Designing a minibinder against a Runella recombinase family protein

The site on this recombinase family protein from Runella posed a problem of mixed chemistry. Its mostly helical surface set leucines, isoleucines and a phenylalanine among charged and polar side chains, so a binder had to cover greasy patches while accommodating groups that prefer water.

Target sequence: MRIVGFTREISEPFEKSAIQAITDEIVIGGSGDLEKTVESLQAGDSLVIYKLFRLGNHLSIINRNVRLVIDKGIILKSLTEGIDSSTPDGKRQIELITHLALQTTEESVRSLTQGRKAAVEKGVKLGPQKGTLYKFQDIAEQVYQMYLTKQHTMEEIRTHFGIGSRGTVYKIIKLFENPPGDGG

Starting binder, 64 residues: PPGPSLGFFRLLYQHIMGKPDEPDEEADKKIENLLKKDPSIAKKSLEMPPEEFIKMFIKKVRAL

All structures and binding effects described here were computed, not measured. Each candidate was made from the best design so far, called the parent. Substitutions always refer to the binder, and the residues they contacted belong to the target.

1. In D24E/R62K, binder D24 had formed a salt bridge with target K51 near the like-charged E12, and binder R62 another with target E107. Under these substitutions, predicted affinity barely moved, and the parent stayed. The glutamate kept the same neighbors, while the lysine lost E107, suggesting that this bridge contributed little.

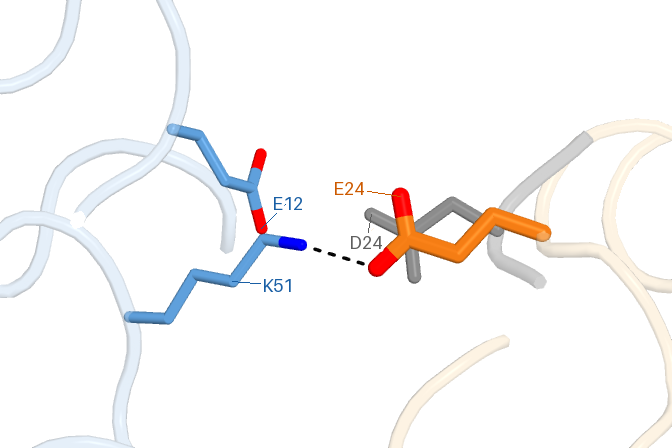
D24E beside target E12 and K51, with the old side chain gray, the new one orange and target residues blue. Dashes in these pictures mark polar contacts in a single prediction; the text counts only contacts that most of the models share.

2. R10Q/K55S replaced an arginine near the positive target K51 and a lysine resting against target Q103. If tested, this candidate was expected to come out about level with the parent, and it was not kept. The glutamine made no lasting contact and the serine hydrogen-bonded to Q103. Any relief from repulsion may have been offset by contacts lost along the binder's first helix.

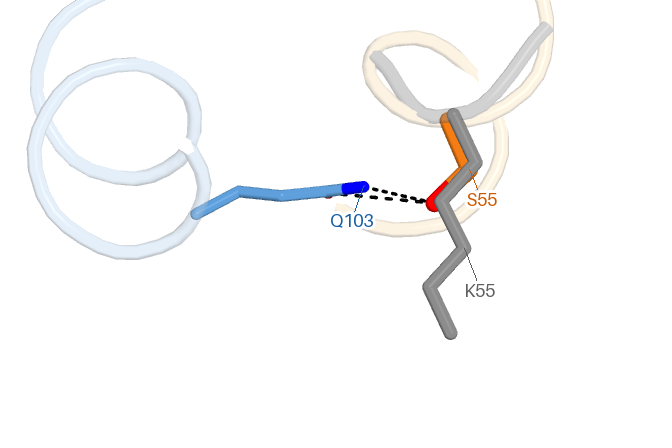
K55S with target Q103.

3. P1S/E51K changed the terminal proline, which had no stable partner, and a fourth-helix glutamate that grazed target H99. Relative to the parent, the candidate was predicted to bind better, and it became the new parent. The serine only brushed target D89 and the lysine still grazed H99, so the contacts did not explain the gain.

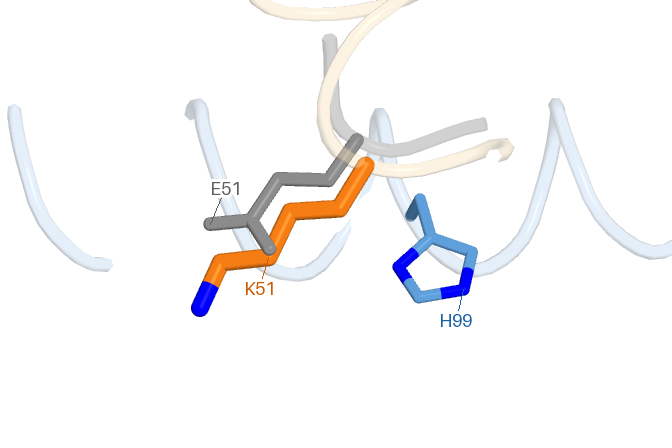
E51K with target H99.

4. Q14H/F53N altered binder Q14, which lay against target F53, and the binder's own F53, which lay against target L96. The computed outcome for binding was a steep decline, and the parent was retained. No reliable bound arrangement emerged. Putting a small polar amide in place of a hydrophobic ring was a plausible cause, though the histidine could have contributed.

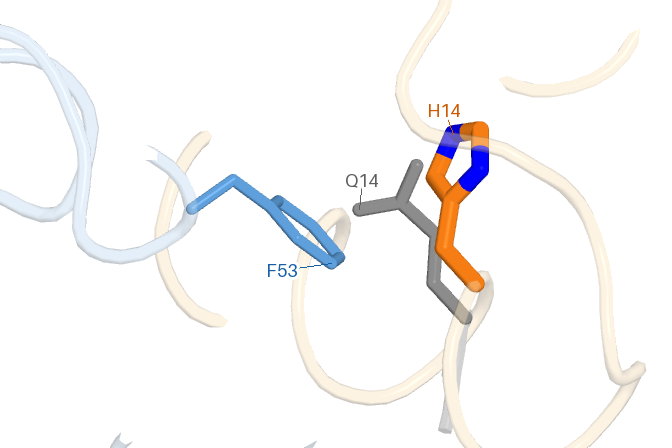
Q14H with target F53.

5. L11G/H15L lay in the first helix, where the leucine had contacted target L52, F53, E81 and I97, and the histidine target F53 and L59. The modelled effect on binding was favorable, and both substitutions were carried forward. Glycine merely skimmed E81, while the new leucine kept the histidine's partners and added target L100. Binder F8 also reached target I83, and binder P20 target F53. Leucine probably suited this nonpolar patch better than histidine, although neither substitution was tried alone.

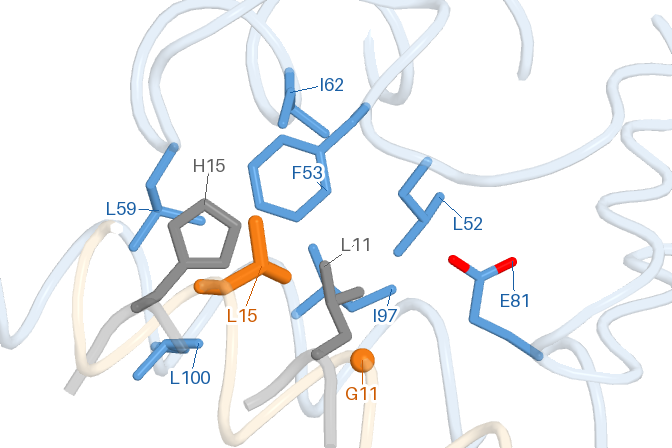
L11G/H15L among target L52, F53, L59, E81, I97 and L100.

6. P4F replaced a loop proline in faint contact with target Q93. The substitution pushed predicted binding upward and joined the parent. The phenylalanine lay against target D89, R92 and Q93, probably covering the carbon-rich parts of their side chains. Even polar residues can offer a ring a packing surface.

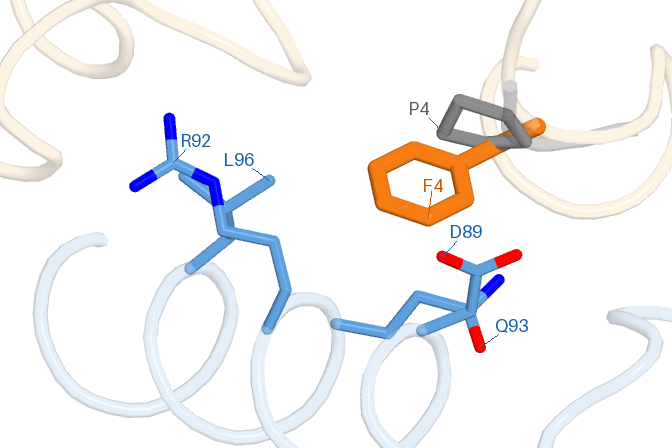
P4F with target D89, R92, Q93 and L96.

7. F53W/I54W changed fourth-helix neighbors that both touched target L96, with the isoleucine also meeting H99 and L100. Under this pair, computed affinity moved sharply downward, so the parent stood. Binder W53 scarcely reached L96, while W54 touched L96 and L100 and hydrogen-bonded to the L96 backbone, but lost H99. Binder L15 also lost target L100. The tryptophans were probably too bulky for this closely fitted region.

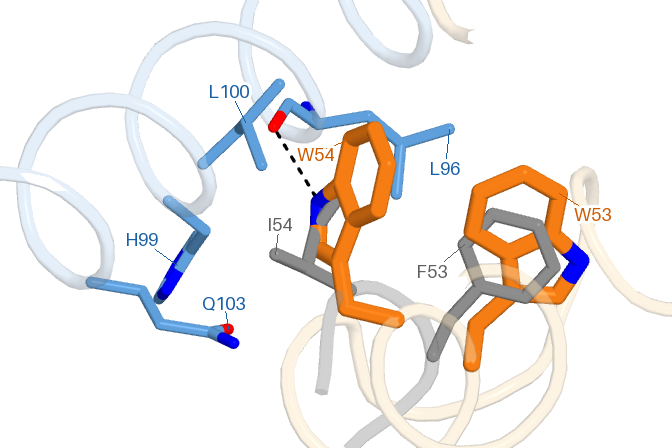
F53W/I54W with target L96, H99, L100 and Q103.

8. P20M/L46W replaced a loop proline resting on target F53 and a third-helix leucine grazing target R92. In a test, the candidate was expected to fall behind the parent, and it was dropped. Methionine added target N57, and tryptophan lay against target D89 and R92, with a backbone hydrogen bond to the latter. These added contacts left the decline unexplained.

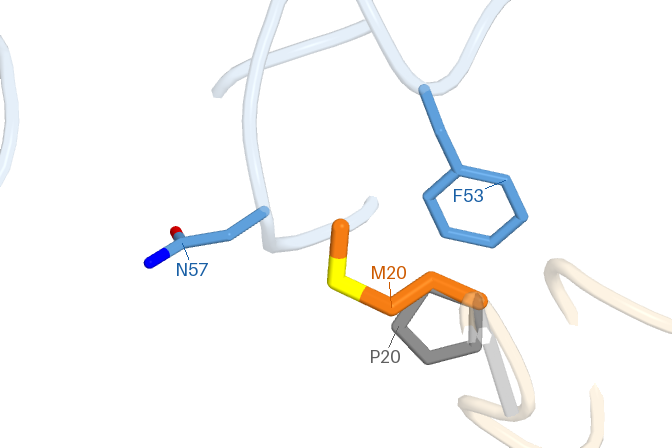
P20M with target F53 and N57.

9. In Q14M/L15V, both original residues had touched target F53, and the leucine also L59 and L100. Relative to the parent, which was kept, the candidate was predicted to bind worse. Methionine held no steady contact and valine no longer reached L100. The shorter side chain may have covered the patch less well, though either substitution could have been responsible.

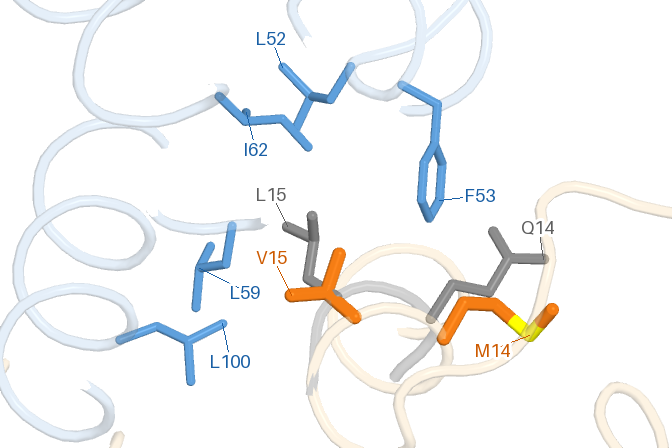
Q14M/L15V with target F53, L59 and L100.

10. G18N/R62K changed a loop glycine with no lasting partner and the arginine paired with target E107. The modelled outcome was essentially no change, and neither substitution was adopted. Asparagine brushed target N57 and H58, while lysine barely reached E107, again suggesting a dispensable salt bridge.

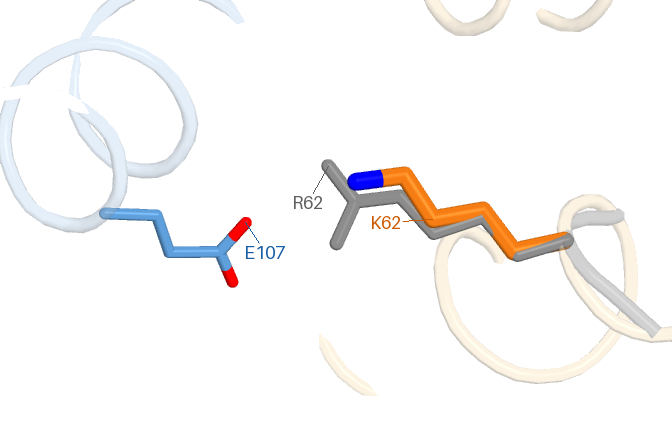
R62K with target E107.

11. F4V/F53K replaced the binder rings that covered target D89, R92 and Q93 and target L96, respectively. The predicted effect on binding was severely detrimental, and the candidate was discarded. The binder could not be placed with confidence. Losing both rings, and introducing a charge where a hydrophobic group had sat, probably undermined the interface or the binder's fold.

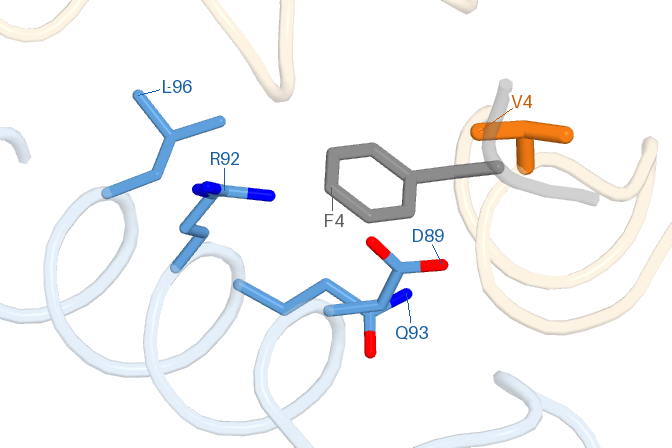
F4V with target D89, R92, Q93 and L96.

12. F8Y added a hydroxyl to a first-helix ring nestled among target E81, I83, Q93, L96 and I97. Basically, it pushed computed binding neither up nor down, and phenylalanine stayed. Tyrosine gained a hydrogen bond to the Q93 backbone but lost L96, perhaps an even trade once the cost of taking a hydroxyl out of water was paid.

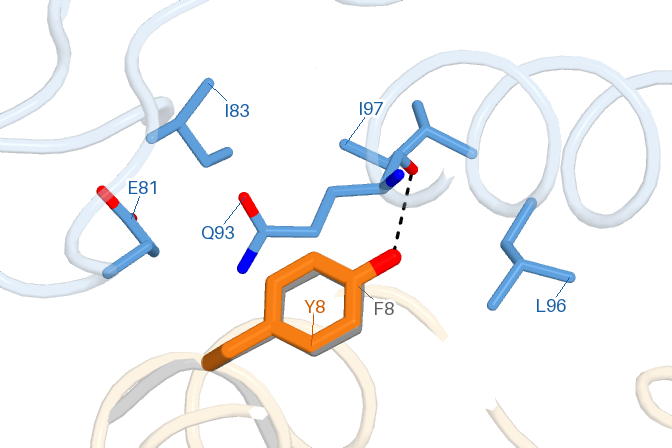
F8Y among target E81, I83, Q93, L96 and I97.

13. In I16T/K51H, binder I16 had leaned on target L100 and binder K51 had skimmed target H99. Under these substitutions, predicted affinity held roughly steady, leaving the parent in place. Threonine only grazed L100, and histidine only grazed H99. Apparently neither the isoleucine's packing nor a full positive charge at binder position 51 was essential.

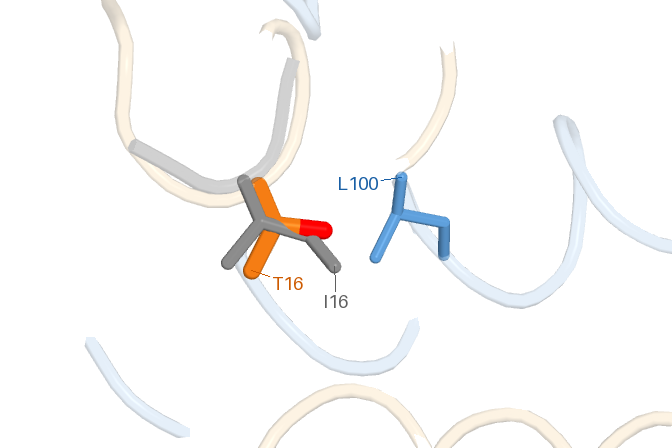
I16T with target L100.

14. F4R/P50E replaced the ring lying on target D89, R92 and Q93 and a fourth-helix proline against target E95 and H99. If tested, the candidate was expected to trail the parent, and it was set aside. Arginine barely met target E81 and D89. Glutamate kept the proline's partners and added target L96 and a salt bridge to R92. Loss of the ring plausibly outweighed these gains, although an acid beside E95 may also have hurt.

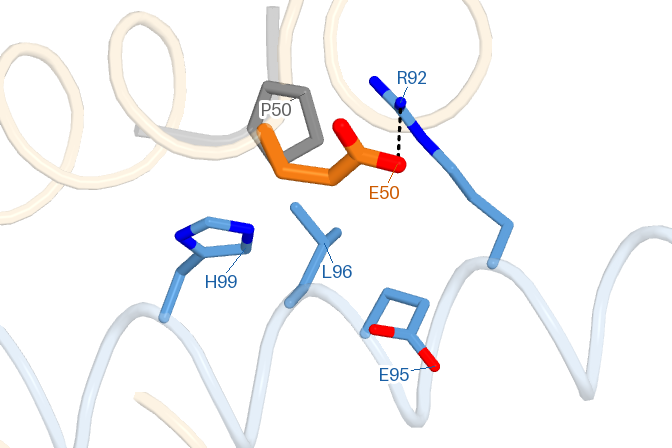
P50E with target R92, E95, L96 and H99.

15. L15T/L46N exchanged one leucine that contacted target F53, L59 and L100 and another that brushed target R92. Relative to the parent, modelled binding was weaker, and neither substitution was kept. Threonine lost target F53, while asparagine only skimmed target D89 and R92. As with valine, a smaller residue seemed unable to span the patch, but losing binder L46 could also have mattered.

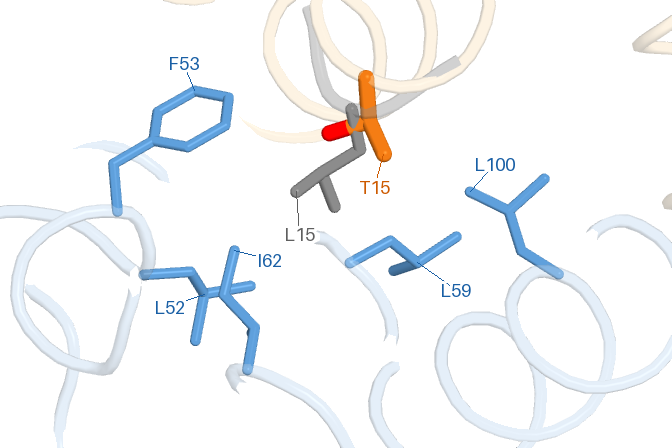
L15T with target F53, L59 and L100.

16. K55Q/R62V altered the lysine against target Q103 and the arginine bridging to target E107. The computed outcome was no appreciable change, so the parent remained. Glutamine hydrogen-bonded to Q103 and valine made no stable contact, implying that this stretch of the fourth helix needed neither charge.

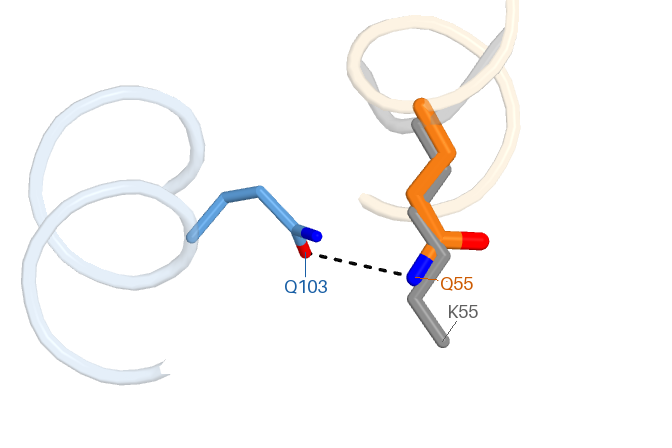
K55Q with target Q103.

17. P20W/M48W changed loop residues, a proline against target F53 and a methionine whose backbone hydrogen-bonded to target R92. The predicted effect on binding was about neutral, and the parent was retained. Binder W20 kept F53 and added target N57, while W48 preserved the backbone bond. Tolerance of this bulk at position 20 hinted that L46W had been the costlier part of candidate 8.

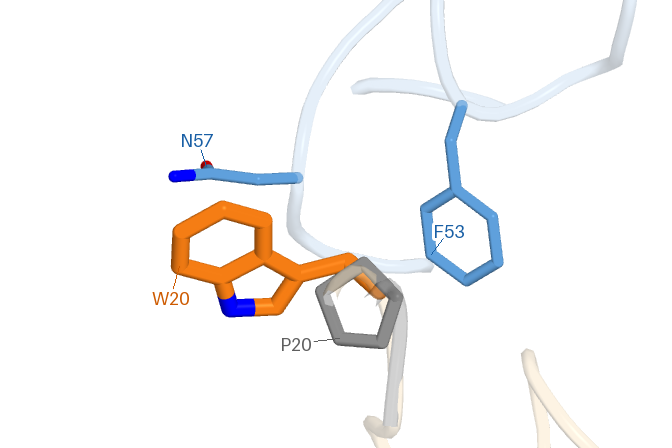
P20W with target F53 and N57.

18. K51V replaced the binder lysine that lightly touched target H99. Basically, it pushed expected binding nowhere, and lysine stayed. Valine settled against H99, but with lysine, histidine and valine faring alike, close packing here seemed to offer little.

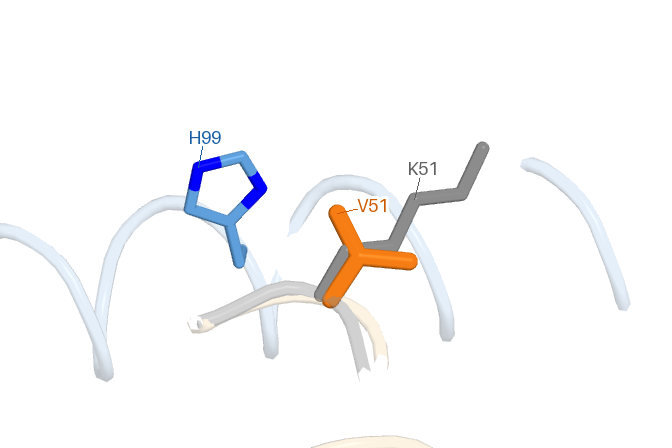
K51V with target H99.

The best design overall carried P1S/P4F/L11G/H15L/E51K. It was predicted to bind far better than the starting binder, with a confidently modelled interface.

Final sequence: SPGFSLGFFRGLYQLIMGKPDEPDEEADKKIENLLKKDPSIAKKSLEMPPKEFIKMFIKKVRAL

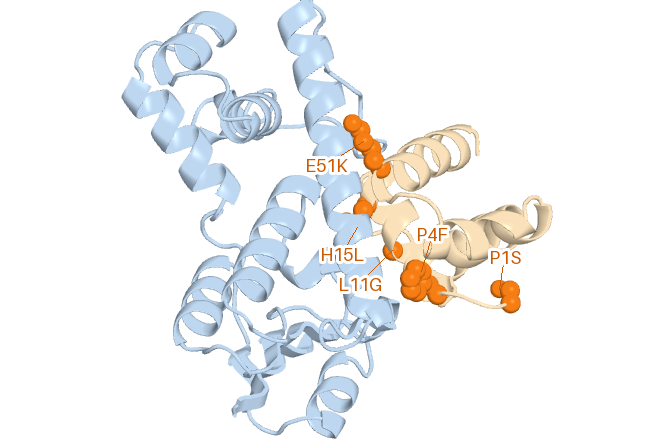
The whole final complex, with the target pale blue, the binder pale orange and side chains that differ from the start as orange spheres.

The predictions favored well-fitted hydrophobic side chains for this target. The clearest case was phenylalanine at binder position 4, against target D89, R92 and Q93. Position 8 accepted phenylalanine or tyrosine beside target I83 and I97. On the less certain evidence of paired substitutions, the predictions also favored leucine at 15, introduced with glycine at 11, to span target F53, L59 and L100, along with phenylalanine at 53 and isoleucine at 54 over target L96.

Binder positions 51, 55 and 62 tolerated several side chains, and extra hydrogen bonds or salt bridges brought no dependable predicted gain. The changes to avoid, each seen only in a pair, were small or charged replacements at 4, shorter side chains at 15, polar or charged residues at 53, tryptophans at 53 and 54, and possibly loss of leucine at 46.